# Nanobody variants against a Streptomyces toxin-antitoxin protein

A surface that mixes carboxylates with hydrophobic side chains poses a chemical problem: burying nonpolar groups is favorable, but stripping water from nearby charges is costly. The site examined here was such a surface, on the cytotoxic translational repressor of a Streptomyces toxin-antitoxin stability system.

Target sequence: MTYELIVPPSIQRQIAGFPVGDQAELIAFFDRLPDECEQITEPRGLEVPDSPVRMRIKGLSRLVVTVLLNDTTITVTVIEITEPHGD

Starting nanobody: EVQLVESGGGLVQPGGSLRLSCAASGFTFSDRAMHWVRQAPGKGLEWIGRIGTRGSTTYAPSLKSLVTISRDNSKNTLYLQMNSLRAEDTATYYCVRGVPIFTGFLGAHWGQGTTVTVSS

Each round applied one or more swaps to the template, meaning the best design up to that point. All structures and binding effects were calculated, and would have to be checked by experiment.

## CDR2 and the neighboring loops

Round 1 made the CDR2 swap S56Y in the starting nanobody, whose placement was too uncertain to assign the serine any contacts. Predicted affinity increased, and the variant became the template. Y56 rested against target D35, suggesting that the ring supplied useful packing surface.

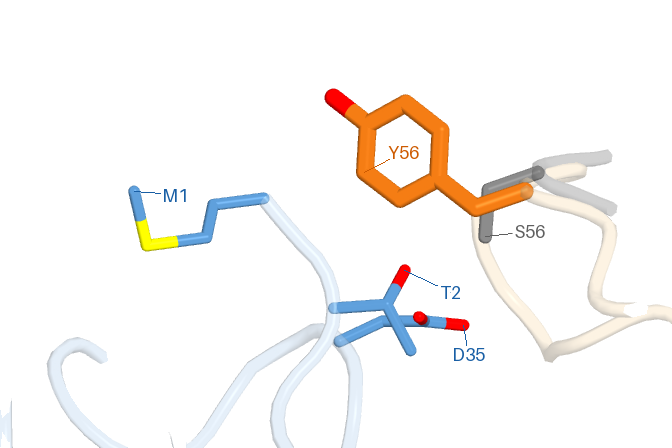
S56Y near target M1, T2 and D35, with the old side chain gray, the new one orange and target residues blue. Throughout, dashed lines are the polar contacts of just the one model drawn; only those that persist from model to model count as bonds in the text.

Round 2 combined D31L, Y56L and V99K. Binder D31 had grazed target R32, while Y56 and V99 had met target D35 and F30, respectively. Predicted binding was far weaker, and the template was kept. No reliable pose emerged; a lysine beside hydrophobic F30 was one possible cause.

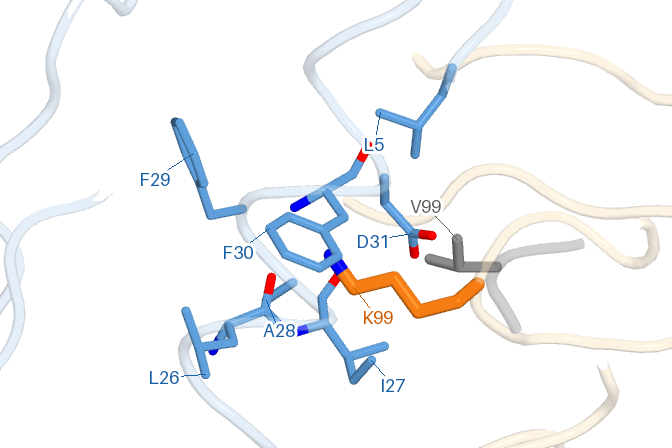
V99K overlaid on the template's pose, near target L5, I27, F30 and D31.

In round 3, G52K, Y56K and T58Q changed three CDR2 residues. G52 had brushed target D35, Y56 had packed against it, and T58 had grazed target T2. The modelled interaction got much weaker. The variant could not be placed with confidence, perhaps because lysine crowded position 52, although no swap was isolated.

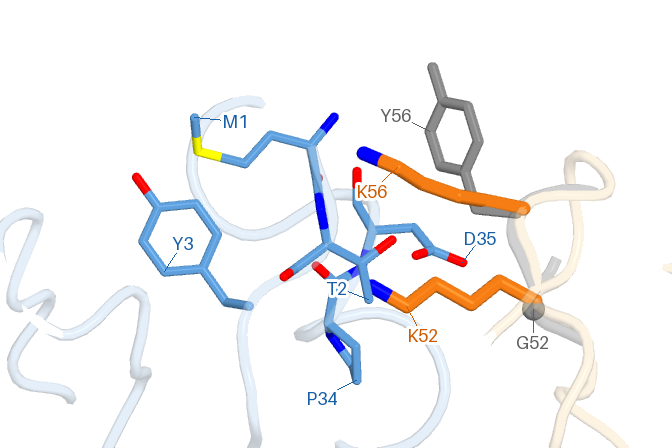
G52K and Y56K overlaid on the template's pose, near target T2, P34 and D35.

## CDR3 and the flanking contacts

Round 4 tested V99Q, replacing the CDR3 valine that lay against target F30. Predicted affinity decreased sharply, and no dependable pose remained. Like lysine earlier, glutamine was longer and more polar than valine, probably a poor match for this nonpolar patch.

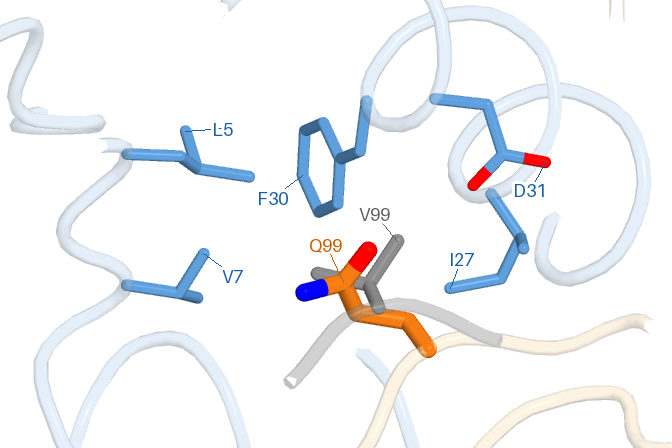
V99Q near target L5, V7, I27, F30 and D31.

Round 5 joined R54Y, G98R and I101S. R54 had contacted target D35 and E36, G98 had skimmed target D31, and I101 had leaned on target Q12. Predicted binding was much weaker. Without a trustworthy pose, crowding at position 98 could not be distinguished from lost packing elsewhere.

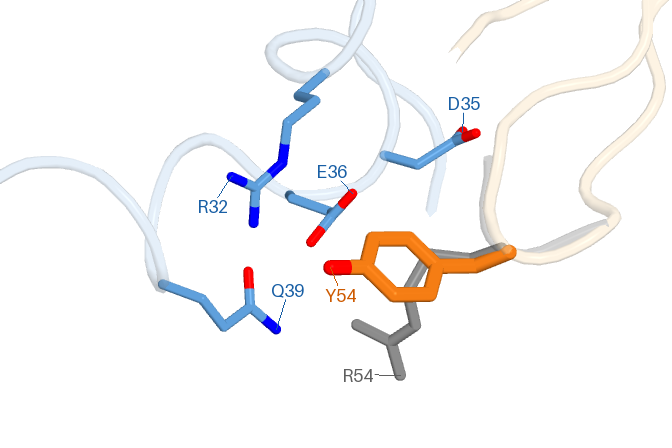
R54Y overlaid on the template's pose, near target R32, D35, E36 and Q39.

G98N, in round 6, altered only the glycine that lightly touched target D31. The modelled interaction got far weaker, leaving the placement unresolved. Both variants at this position were consistent with a need for glycine's small size or backbone flexibility.

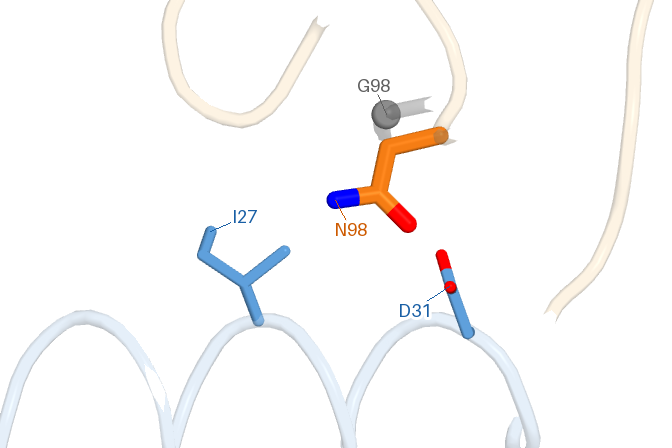
G98N overlaid on the template's pose, near target I27 and D31.

Round 7 introduced L106F where the CDR3 leucine had nestled among target V7, Q12 and I27. A large decrease in predicted affinity followed, with no reliable pose. Because both side chains are hydrophobic, the ring's size or shape was the likelier difficulty.

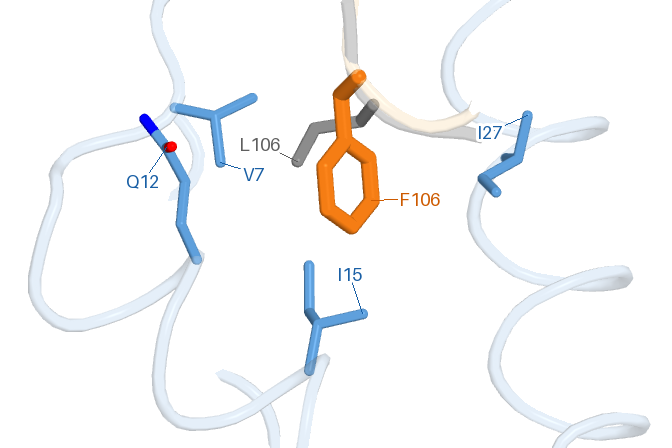
L106F near target V7, Q12, I15 and I27.

## CDR1, CDR2 and the acidic helical residues

Round 8 brought together R50W, G52Y and Y56R. All three original residues had touched target D35, R50 through a salt bridge, and R50 had also packed against target P34. Predicted binding was far weaker, and the pose became uncertain. Losing the charge pair and adding two rings could each have contributed.

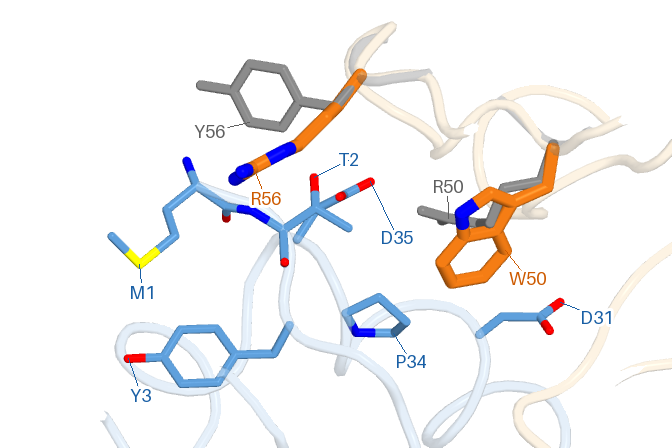
R50W and Y56R overlaid on the template's pose, near target T2, D31, P34 and D35.

In round 9, T53S trimmed a CDR2 threonine that had hydrogen-bonded to target E36. The modelled interaction got stronger, and the swap was carried forward. S53 only grazed E36, and packing was lost between binder A33 and target D31 and between binder R50 and target P34. These contacts did not explain the gain.

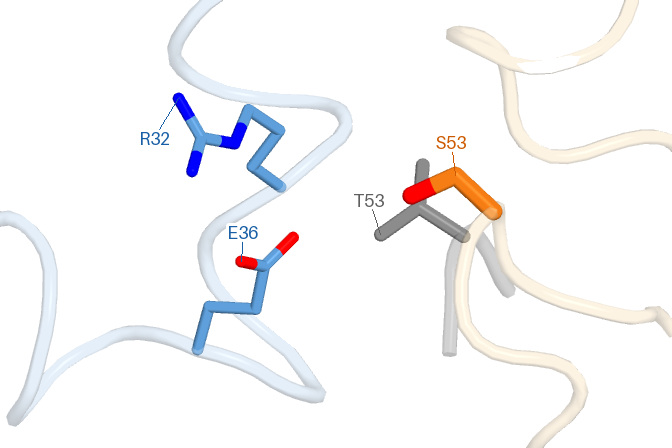
T53S near target R32 and E36.

Round 10 applied R32S to the binder's CDR1 arginine, which had lain against target D31 and formed a salt bridge with it. Predicted affinity decreased steeply. No dependable pose was found, plausibly because a short, neutral serine could not replace the charge pair.

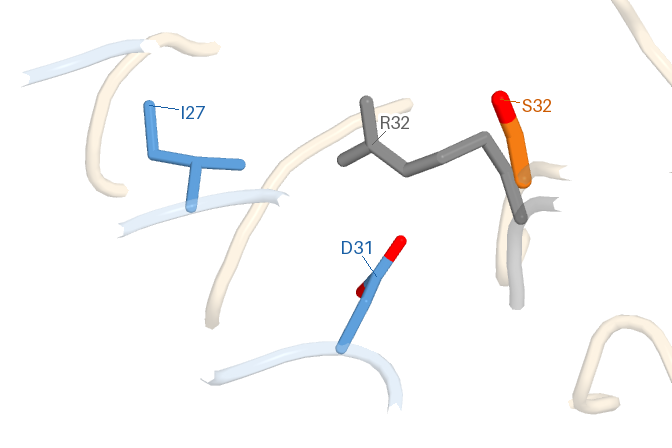
Binder R32S near target I27 and D31.

Round 11 tested G52N at the glycine that brushed target D35. Predicted binding was much weaker, even though N52 hydrogen-bonded to D35, binder R50 regained target P34, and binder V99 reached target I27. The added contacts did not account for the loss. Every variant lacking G52 fared badly, suggesting a constraint on space or backbone shape.

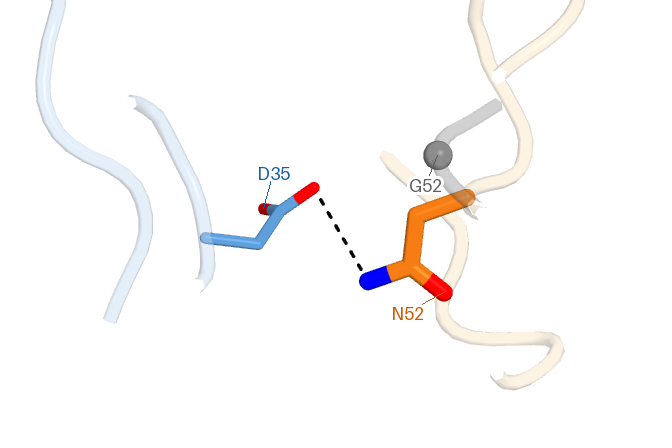
G52N beside target D35.

Round 12 combined R54G and Y56T with the CDR3 swap P100L. R54 had rested on target E36 and Y56 on target D35, while P100 had made no persistent contact. Predicted affinity increased, and all three swaps entered the template. G54 had no steady partner, T56 still packed against D35, and L100 grazed target L5. Binder R50 gained contact with target P34 and a hydrogen bond to the backbone of target D31. Binder L106 reached target F30, while I101 lost target Q12. The loops may have settled more favorably, but no single swap could be credited.

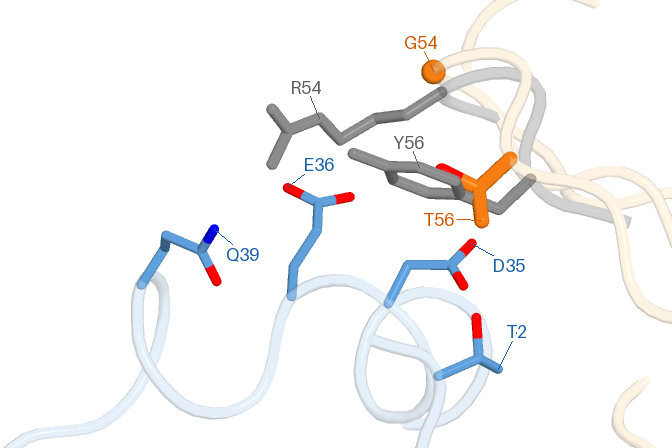
Y56T and R54G near target T2, D35, E36 and Q39.

T56S, in round 13, removed a methyl group from the threonine lying against target D35. The modelled interaction got weaker, so threonine stayed. S56 formed a hydrogen bond to D35 in place of the packing contact. Together with round 1, this suggested that packing surface mattered more here than that bond.

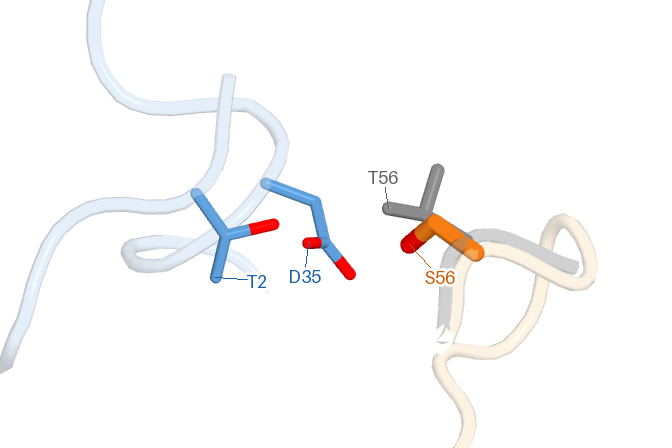
T56S near target T2 and D35.

## CDR3 and CDR1 across the strand and helix

Round 14 made the swaps A33Y, L100Y and L106W. The backbone of binder A33 had hydrogen-bonded to target D31, L100 had skimmed target L5, and L106 had contacted target V7, Q12, I27 and F30. Predicted binding was far weaker, with no credible placement. Three larger side chains may have overfilled the interface, in keeping with the result for L106F.

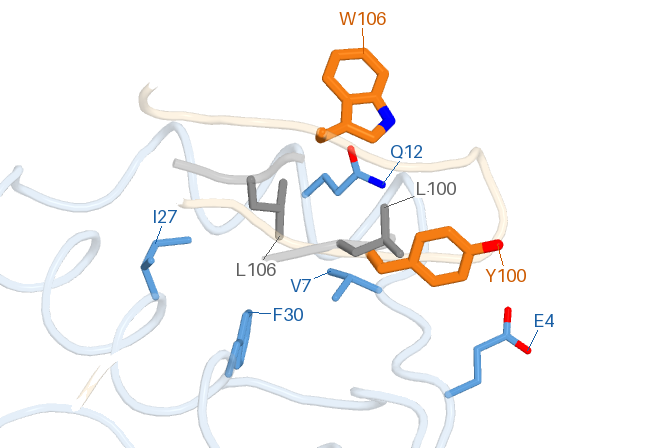
L106W and L100Y overlaid on the template's pose, near target E4, V7, Q12, I27 and F30.

In round 15, F102R replaced a CDR3 phenylalanine that had no lasting target contact. Predicted binding was stronger, and this variant became the template. R102 lay against target strand residues E4 and I6 and formed a salt bridge with E4. Arginine's reach and positive charge probably extended the interface to this acidic spot.

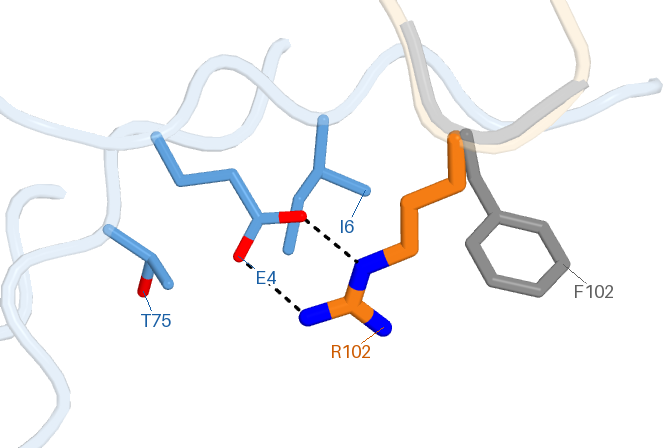
F102R near target E4, I6 and T75.

Round 16 tried R32H at the binder arginine that was salt-bridged to target D31. The modelled interaction got much weaker. H32 made only glancing contact with D31, and the bridge was gone. Histidine is shorter and mostly uncharged, so, like serine, it presumably lacked the necessary reach and charge.

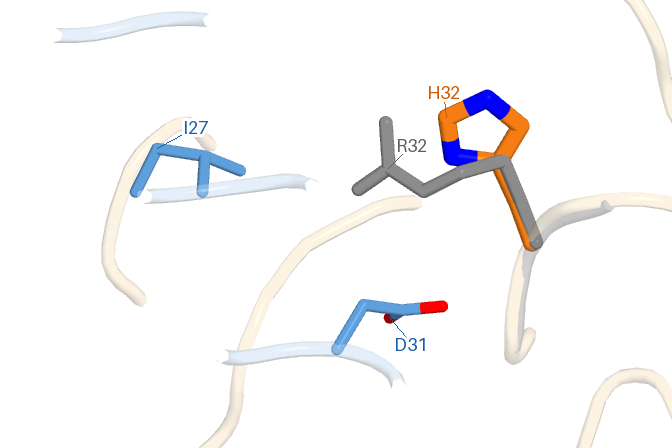
Binder R32H near target I27 and D31.

Round 17 introduced L100G, removing a side chain that had only brushed target L5. Predicted affinity decreased greatly, and the pose was no longer reliable. So light a contact hardly explained the loss; glycine may have loosened CDR3 in a way that neither proline nor leucine did.

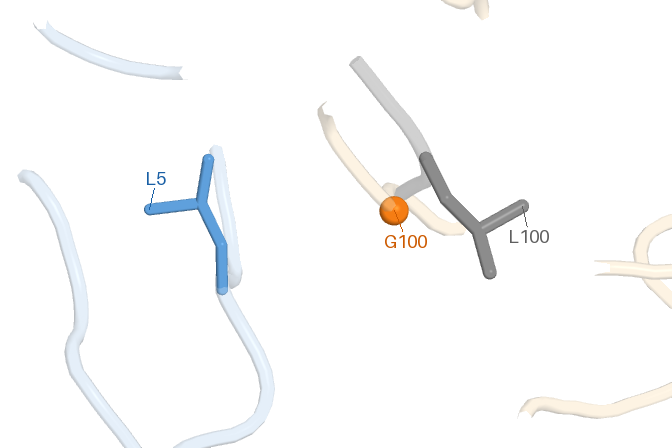
L100G beside target L5.

In round 18, V99Y replaced the valine seated against target I27, F30 and D31. Predicted binding was far weaker, and the template was retained. The variant had no dependable pose. As with lysine and glutamine, the new side chain was probably too large or too polar for this patch.

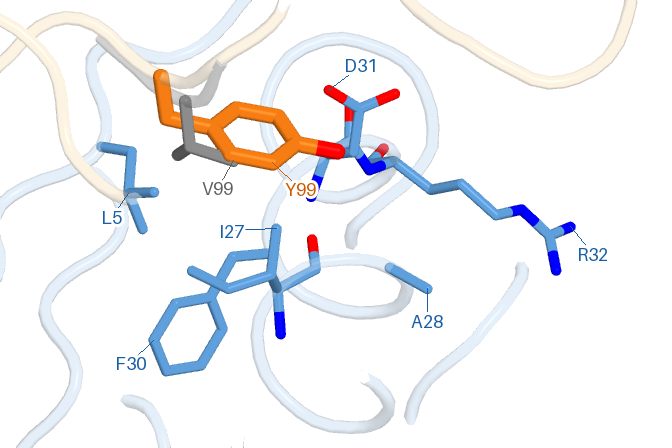
V99Y overlaid on the template's pose, near target L5, I27, F30 and D31.

## The interface as a whole

The best design was the template from round 15, which differed from the start by T53S, R54G, S56T, P100L and F102R. Its predicted binding was far stronger than that of the starting nanobody, and its interface was modelled with confidence.

Final nanobody: EVQLVESGGGLVQPGGSLRLSCAASGFTFSDRAMHWVRQAPGKGLEWIGRIGSGGTTTYAPSLKSLVTISRDNSKNTLYLQMNSLRAEDTATYYCVRGVLIRTGFLGAHWGQGTTVTVSS

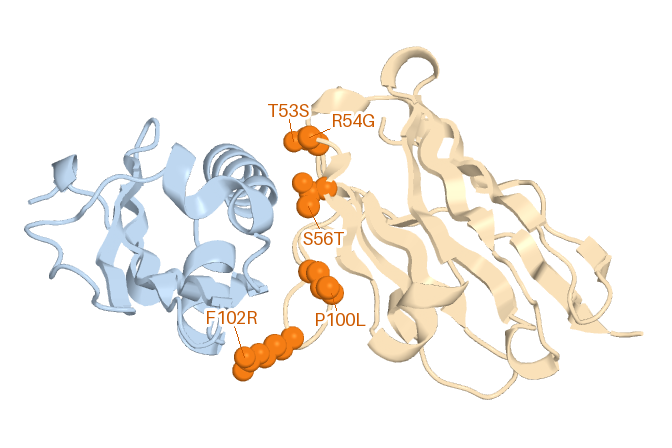
The final complex, with the target pale blue, the binder pale orange and side chains that differ from the start as orange spheres.

The predictions favored a binder that paired the target's carboxylates with arginines: binder R32 with target D31, R50 with target D35, and R102 with target E4. Target D31 also accepted hydrogen bonds from the backbone of binder A33 and, at its own backbone, from binder R50.

For packing, they favored aliphatic CDR3 residues: V99 against target I27 and F30, I101 against target V7 and Q12, and L106 against target V7, Q12 and F30. At binder position 56, threonine or tyrosine against target D35 ranked above serine.

In the binder, the predictions argued against replacing R32, G52 or G98, and against larger polar residues at 99, aromatic rings at 106 and glycine at 100. An extra hydrogen bond to the acidic surface was not, by itself, a sign of stronger predicted binding.